The target is pyridoxamine 5'-phosphate oxidase from Actinomycetes.

Target sequence: MFTDTDRALLDRPLHGLLTIPPGPQRLPAPRPVWFERTADDEIQLFSMADALKVRRLEAEPLASFVVITPGGEPEGWVSIEADVTLPEDGATDLALRLAERYWEDLTPERRDRIEDYSVEENLRRIVLHPRRVTRGPA

Starting nanobody, numbered sequentially along the chain: QLQLVESGGGLVQAGGSMRLSCAASGSVSNAFMGWHRQAPGKQRELVAAILGSSTRYDDSVKGRFTISRDNTKNTVYLQMNSLKVEDTAVYYCARIYFSEGFGIAYWGQGTQVTVSS

Modelled complex:
């Protein structure tokens, strides 16, 4: 369960650090993602439907998720252990909402390397259902 | 090489209507396309966006603005009705590309919309 302080942090357009179970002989690797908290205290994010992270979550539907306060602010963080579901719908609407929420990531300075991105938007919604939440500083 | 060219801006009286066009050098089918605007001294803000059959609008323009696209012409439109002086801004077309849980935008050059009282 999130406290009101947890929700206040999670409702800011900060990057979340998502960690999924690794493949054999690999370490877990946190990756920054866009996300939002739902009214039911779930965490939603998206990925390309054919991404490796989606395949791994289909096999092992577990994740951890961390959000921290930016540098220059008092220390704060929320750490989440979650079960994962992968709904077949809602990814398009979520992507539209997150593009608005994180519009500062969409500045003109970040226009290079378009070749590294997919030109087809076949997206999958990923929902984290928290089962253990810790926070700090204590 | 993606090119986005906005057109259709100009001067219009408050209460009037205007349609902006964004011609793309490539397909806009299934593309995340958006219109943003930047008023003098303000940060650029999302106005409207379209992806697949879904659309999203800033609250300040809901019911007045409509985003649409014509896939045969590779063109995205913004129909602006009931214009207000506060709609005065440079309007930018954007194509958003997705990767690994986030996206980046490619922007057009912009077209000026001026609403006079």
């Amino acid at each position: 369960m999130f406290t009101d302080t947890d929700r206040a942090l999670l409702d800011r357009p900060l990057h979340g650090l998502l960690t999924i179970p690794p493949g054999p002989q690999r370490l877990p690797a946190p990756r920054p993602v866009w996300f939002e908290r739902t009214a039911d205290d779930e965490i939603q994010l998206f990925s390309m439907a054919d991404a490796l992270k989606v395949r791994r979550l289909e096999a092992e539907p577990l994740a951890s998720f961390v959000v921290i306060t930016p540098g220059g602010e008092p220390e704060g963080w929320v750490s989440i252990e979650a079960d994962v579901t992968l709904p077949e719908d809602g990814a398009t609407d979520l992507a539209l909402r997150l593009a608005e929420r994180y519009w500062e990531d969409l500045t003109p300075e970040r226009r290079d390397r378009i070749e590294d991105y997919s030109v087809e938007e076949n997206l999958r919604r990923i929902v984290l259902h928290p089962r253990r939440v810790t926070r700090g500083p204590a | 090489q993606l090119q986005l060219v906005e057109s259709g801006g100009g001067l219009v009286q408050a209460g009037g209507s205007m349609r902006l066009s964004c011609a793309a050098s490539g397909s806009v089918s299934n593309a995340f396309m958006g219109w943003h605007r930047q008023a003098p001294g303000k940060q650029r803000e999302l106005v409207a966006a379209i992806l697949g059959s879904s659309t999203r609008y800033d609250d300040s323009v809901k019911g007045r603005f409509t985003i649409s696209r014509d896939n045969t012409k590779n063109t995205v439109y913004l129909q602006m009705n009931s214009l207000k002086v506060e709609d005065t801004a440079v309007y930018y077309c954007a194509r958003i590309y997705f990767s690994e849980g986030f996206g980046i935008a490619y922007w057009g050059q912009g077209t000026q919309v001026t609403v006079s009282s």

The structures and effects described here are all model predictions, and none has been measured in an experiment.

## Mutant 1: I96V

Q: The starting nanobody is the first reference. Its I96, in CDR3, only grazes target A99, L106 and E121. Is the I96V mutant predicted to lose affinity?

A: No, predicted affinity is preserved, and the reference stays. Valine rests against target L106, suggesting that isoleucine's extra carbon contributes little.

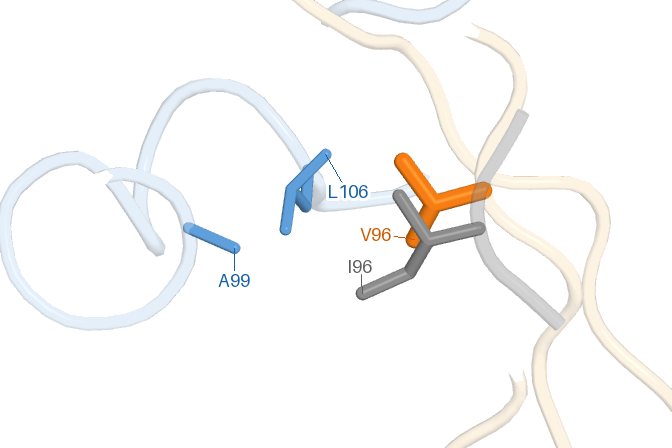
I96V near target A99 and L106, with the old side chain gray, the new one orange and target residues blue. In every panel, a dashed line is a polar contact in that particular model; only those that persist from model to model count as bonds in the text.

## Mutant 2: G103Y

Q: Binder G103, in CDR3, lightly brushes target W34 and L106. In the model, does G103Y tighten or loosen the complex?

A: It loosens the modelled complex greatly and is dropped. No reliable binding arrangement emerges, possibly because an aromatic ring cannot fit where glycine sits.

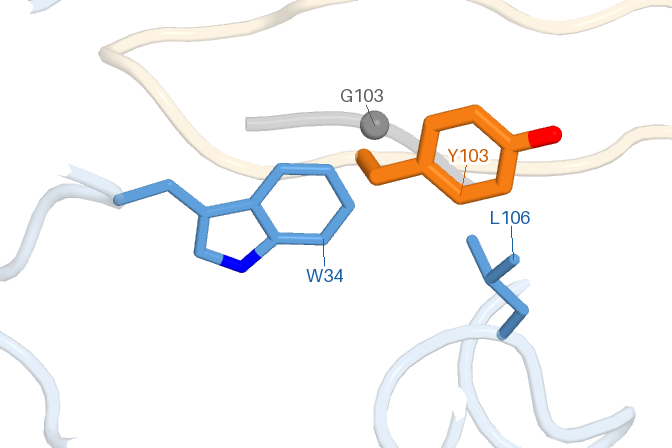
G103Y beside target W34 and L106.

## Mutant 3: G103A

Q: G103A adds a methyl group to the same binder glycine, next to target W34 and L106. How does it fare against the reference?

A: It fares about equally in the prediction, so glycine stays. Alanine meets target W34, and binder I104 gains contact with target R111. There seems to be room for a methyl, but little reward.

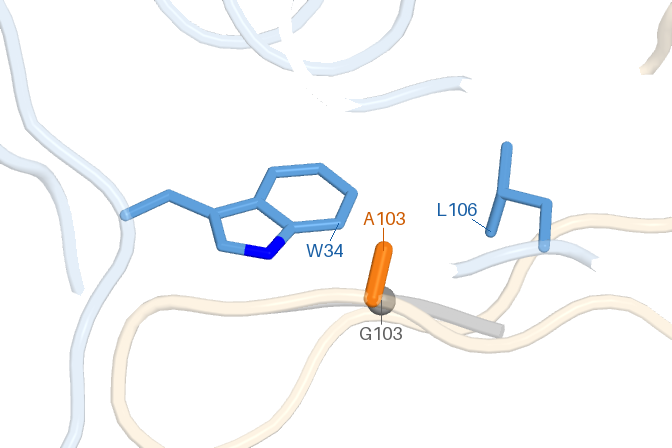
G103A with target W34 and L106.

## Mutant 4: Y97F

Q: Binder Y97, in CDR3, lies against target I114 and Y117. Would Y97F make the binder better?

A: Probably not; predicted binding looks unchanged, and the change is not kept. Phenylalanine holds the same contacts, so the tyrosine hydroxyl appears dispensable.

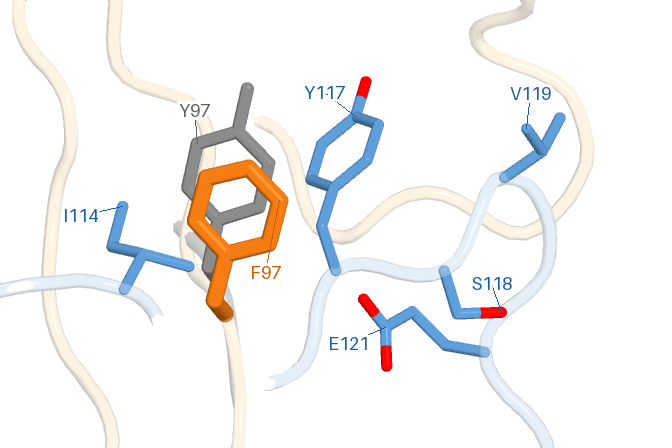
Y97F among target I114, Y117, V119 and E121.

## Mutant 5: L51I

Q: Binder L51, in CDR2, contacts target T92, L96 and E121. If L51I were the only difference from the reference, would binding remain the same?

A: Yes, it is predicted to remain about the same, and leucine stays. Isoleucine touches the same residues, although binder S54 loses its hydrogen bond to target D93. Either aliphatic shape seems to suit this patch.

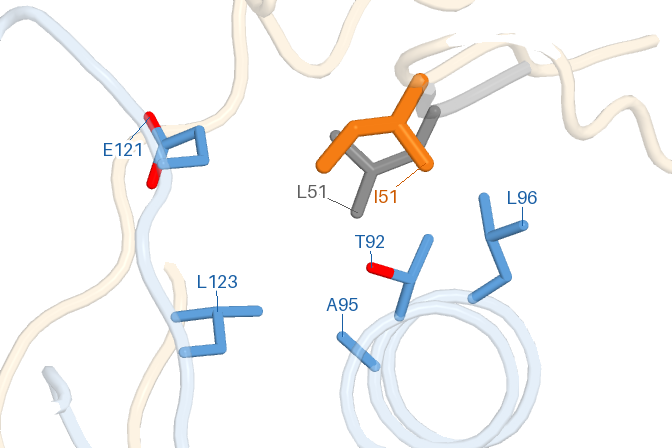
L51I alongside target T92, L96 and E121.

## Mutant 6: I104P

Q: Binder I104, in CDR3, makes glancing contact with target L106, R110 and I114. Which better describes I104P: a stronger binder than the reference, or a weaker one?

A: A weaker one by prediction, so it is set aside. Proline meets target I114 and Y117, and binder A105 gains a backbone hydrogen bond with target E109. However, binder L51 loses target E121, and binder F98 loses target L123. Proline's rigid backbone may shift the loop at the expense of packing elsewhere.

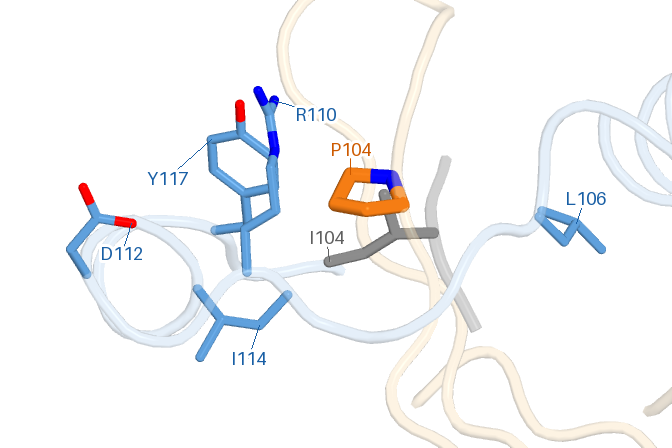
I104P near target L106, R110, I114 and Y117.

## Mutant 7: G103W

Q: G103W puts tryptophan at the binder glycine that skims target W34 and L106. Does this mutant lose affinity?

A: Yes, predicted affinity falls sharply, and glycine stays. The model finds no convincing complex, plausibly because the large indole crowds this part of the interface.

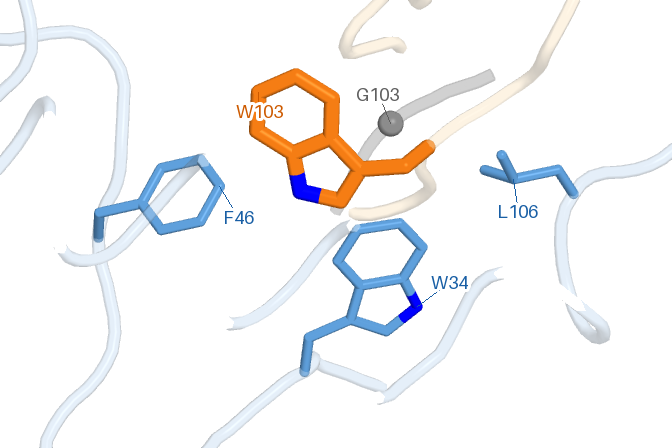
G103W with target W34, F46 and L106.

## Mutant 8: A105D

Q: Binder A105, in CDR3, sits against target L106. In the model, does A105D tighten or loosen the complex?

A: It loosens the modelled complex severely and is discarded. There is no dependable structure to inspect, but pressing a carboxylate against leucine would probably strip away its water without supplying a charged partner.

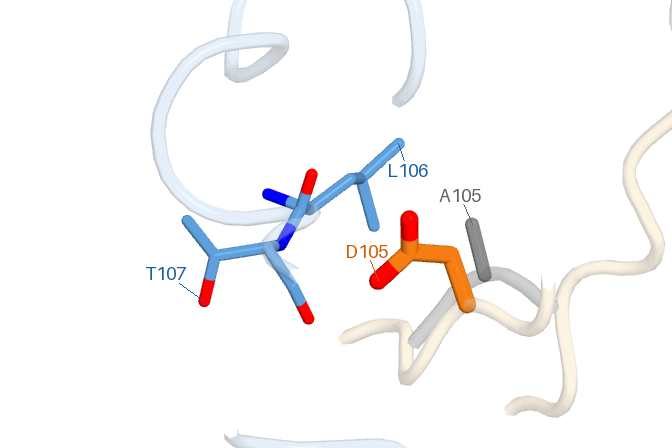
A105D beside target L106 and T107.

## Mutant 9: A105S

Q: A105S adds a hydroxyl to that binder alanine, which rests on target L106. How does the mutant compare with the reference?

A: It is predicted to fare about equally, so alanine stays. Serine keeps the contact and hydrogen bonds to the backbone of target L106, while binder Q43 loses touch with target W103. A small, neutral polar group seems acceptable, though the new bond brings no net gain.

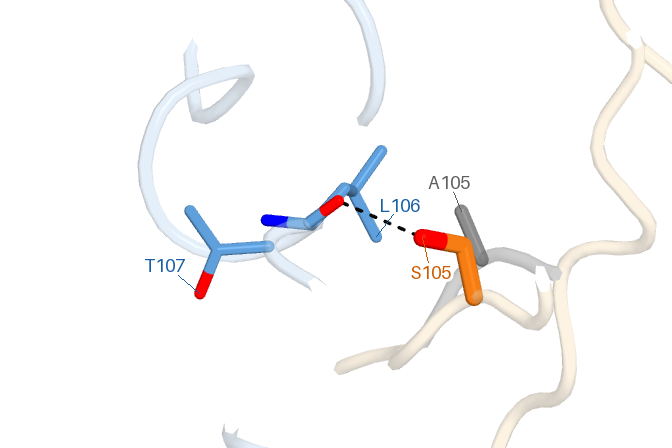
A105S next to target L106 and T107.

## Mutant 10: G103D

Q: G103D introduces an acid at the binder glycine bordering target W34 and L106. Would it make the binder better?

A: Probably not; predicted binding looks far worse, and the reference stands. The model cannot place the nanobody with confidence. Aspartate is much smaller than an aromatic residue, so charge in hydrophobic surroundings may add to any crowding.

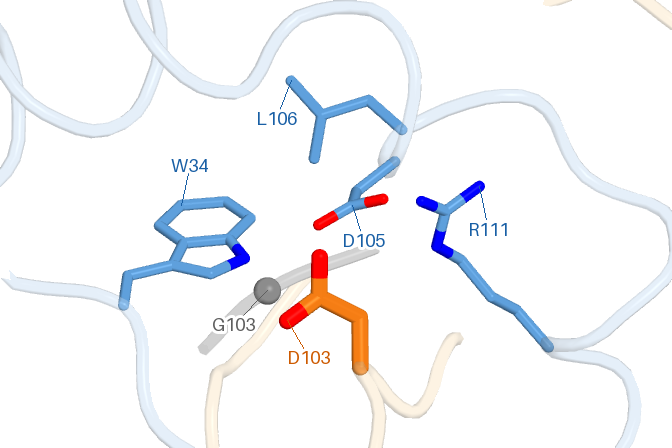
G103D among target W34, D105, L106 and R111.

## Mutant 11: I104M

Q: Binder I104 only just reaches target L106, R110 and I114. With I104M as the sole difference from the reference, would binding remain the same?

A: Yes, computed binding is about the same, and isoleucine stays. Methionine settles against target I114. Unlike proline, it leaves the backbone free, which may be why it is tolerated.

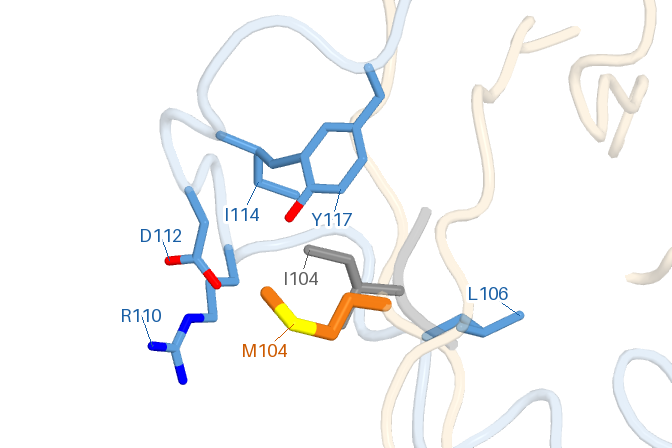
I104M with target L106, R110, I114 and Y117.

## Mutant 12: A105Y

Q: A105Y replaces the binder alanine touching target L106 with an aromatic residue. Is this a stronger binder than the reference, or a weaker one?

A: A weaker one in the model, and it is not kept. Tyrosine still touches target L106, binder Y97 gains target V119, and binder E100 forms a salt bridge with target R31. But binder R95 loses its salt bridge with target E121, and binder Q43 parts from target W103. The bulky ring may push the interface into a poorer fit.

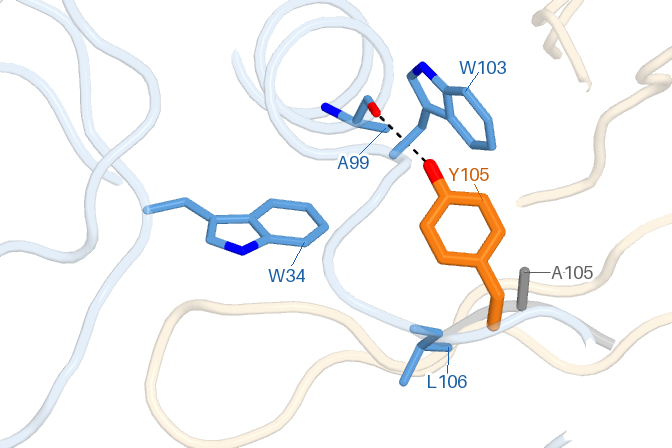
A105Y amid target W34, A99, W103 and L106.

## Mutant 13: F32K

Q: Binder F32, in CDR1, lies on L96 and A99 of a target helix. Does the F32K mutant lose affinity?

A: Yes, a large loss is predicted, so phenylalanine stays. No trustworthy bound structure results. Lysine's charged tip is probably a poor substitute for a ring covering nonpolar side chains.

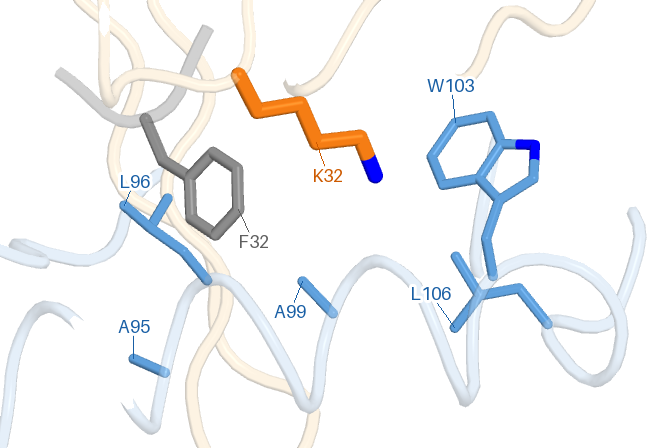
F32K near target A95, L96 and A99.

## Mutant 14: G103V

Q: G103V places a branched side chain where the binder's glycine grazes target W34 and L106. How does it fare against the reference?

A: It fares worse in the prediction and is dropped. Valine contacts both residues, but binder G101 loses its backbone hydrogen bond with target W34. Binder F102 also loses W34, and binder F98 loses target A95. Valine appears to fit only by displacing its neighbors in the loop.

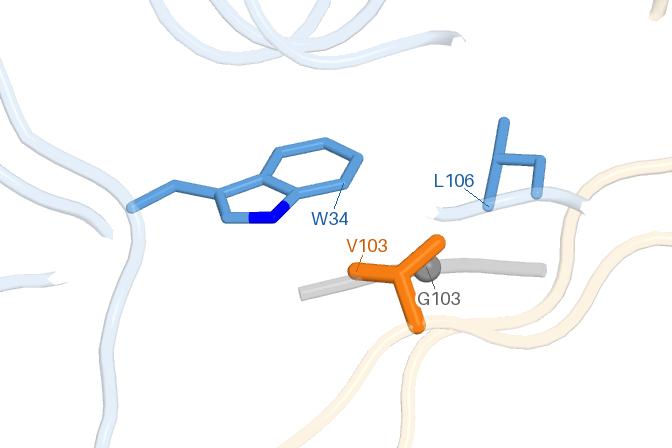
G103V alongside target W34 and L106.

## Mutant 15: A31E

Q: Binder A31, in CDR1, has marginal contact with target E121. Would A31E make the binder better?

A: Probably not; modelled binding looks unchanged, and alanine stays. Glutamate merely brushes target V119 and E121, suggesting a permissive edge position. Binder Y97 gains target V119 and binder G101 gains a backbone hydrogen bond with target F46, while binder L51 loses target E121.

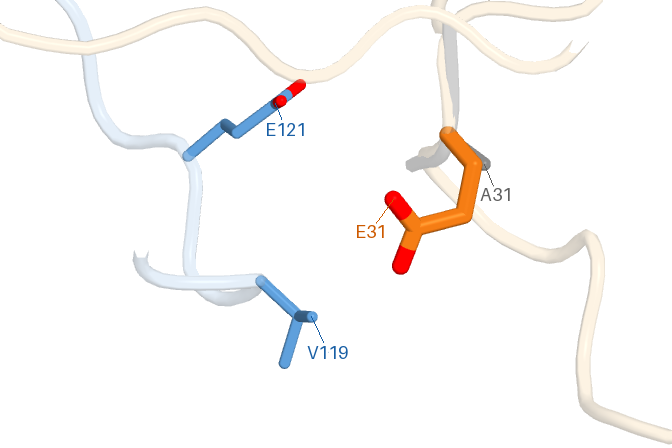
A31E beside target V119 and E121.

## Mutant 16: F102Y

Q: Binder F102, in CDR3, leans on target W34. If F102Y were the only difference from the reference, would binding remain the same?

A: No, predicted binding increases, and this mutant becomes the reference. Tyrosine keeps the ring against target W34. The contacts are unchanged and do not explain the gain.

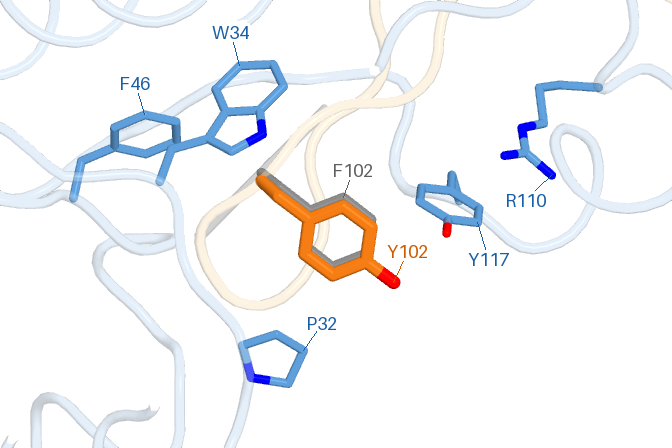
F102Y with target P32, W34, F46, R110 and Y117.

## Mutant 17: Y57D+F98I

Q: Binder Y57, in CDR2, has no lasting target contact, while binder F98, in CDR3, touches target F46, A95, E121 and L123. Is Y57D+F98I a stronger binder than the F102Y reference, or a weaker one?

A: A stronger binder by prediction, and both changes join the reference. Binder D57 still has no stable partner, while I98 nestles against target strand residues F46, M48 and L123. Isoleucine may suit that hydrophobic surface better, but neither change is tested alone, so neither can take the credit.

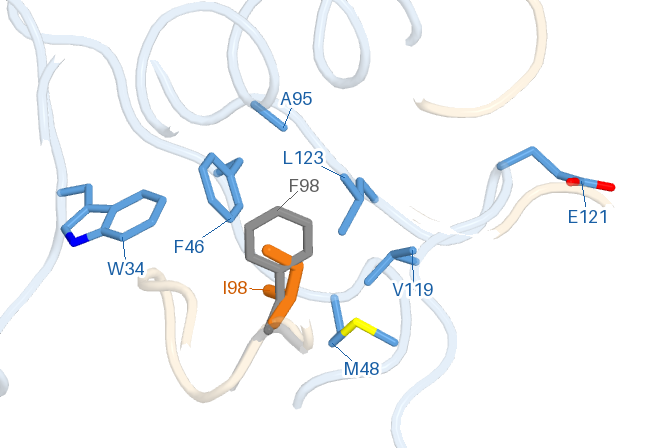
F98I among target F46, M48, A95, E121 and L123.

## Mutant 18: Y97V

Q: In the current reference, binder Y97 rests against target I114. In the model, does Y97V tighten or loosen the complex?

A: It tightens the modelled complex and is carried forward. Valine only skims target I114 and E121, but binder L2 now meets target I114 and binder E45 meets target W103. Binder W107 loses its hydrogen bond to the backbone of target L106, and binder D59 approaches the similarly charged target E100. Removing the ring may let the nanobody settle more favorably overall.

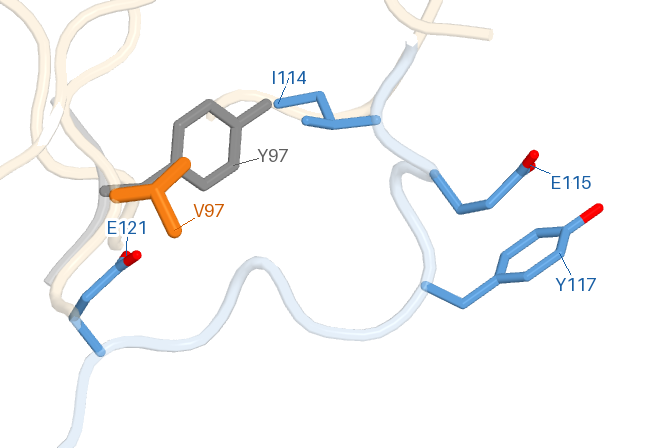
Y97V near target I114, E115, Y117 and E121.

## The final design

The best design carries Y57D+Y97V+F98I+F102Y. It is predicted to bind far better than the start, and its interface is modelled with confidence.

Final sequence: QLQLVESGGGLVQAGGSMRLSCAASGSVSNAFMGWHRQAPGKQRELVAAILGSSTRDDDSVKGRFTISRDNTKNTVYLQMNSLKVEDTAVYYCARIVISEGYGIAYWGQGTQVTVSS

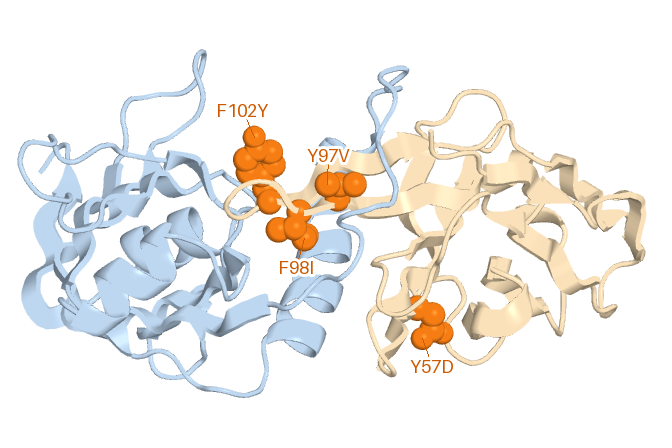
The whole final complex, with the target pale blue, the binder pale orange and side chains that differ from the start as orange spheres.

## What this target wants from a binder

The predictions favor hydrophobic cover for the target helix around L96 and A99, supplied by an aromatic residue at binder position 32 and leucine or isoleucine at 51. Polar contacts accompany it, though none is changed directly: binder R56 and R95 form salt bridges with target E100 and E121 respectively, and binder S54 hydrogen bonds to target D93.

In the binder's CDR3, the model prefers tyrosine at 102 against target P32 and W34, beside the backbone hydrogen bond from binder G101 to W34. It prefers valine over tyrosine at 97. Isoleucine at 98 covers target F46, M48 and L123, although its benefit is seen only together with Y57D.

Near target W34 and L106, the predictions favor small, uncharged binder residues: glycine or alanine at 103, and alanine or serine at 105. They argue against bulk or aspartate at either position, proline at 104 and lysine at 32. Added contacts alone do not ensure better predicted binding, particularly when existing ones are lost.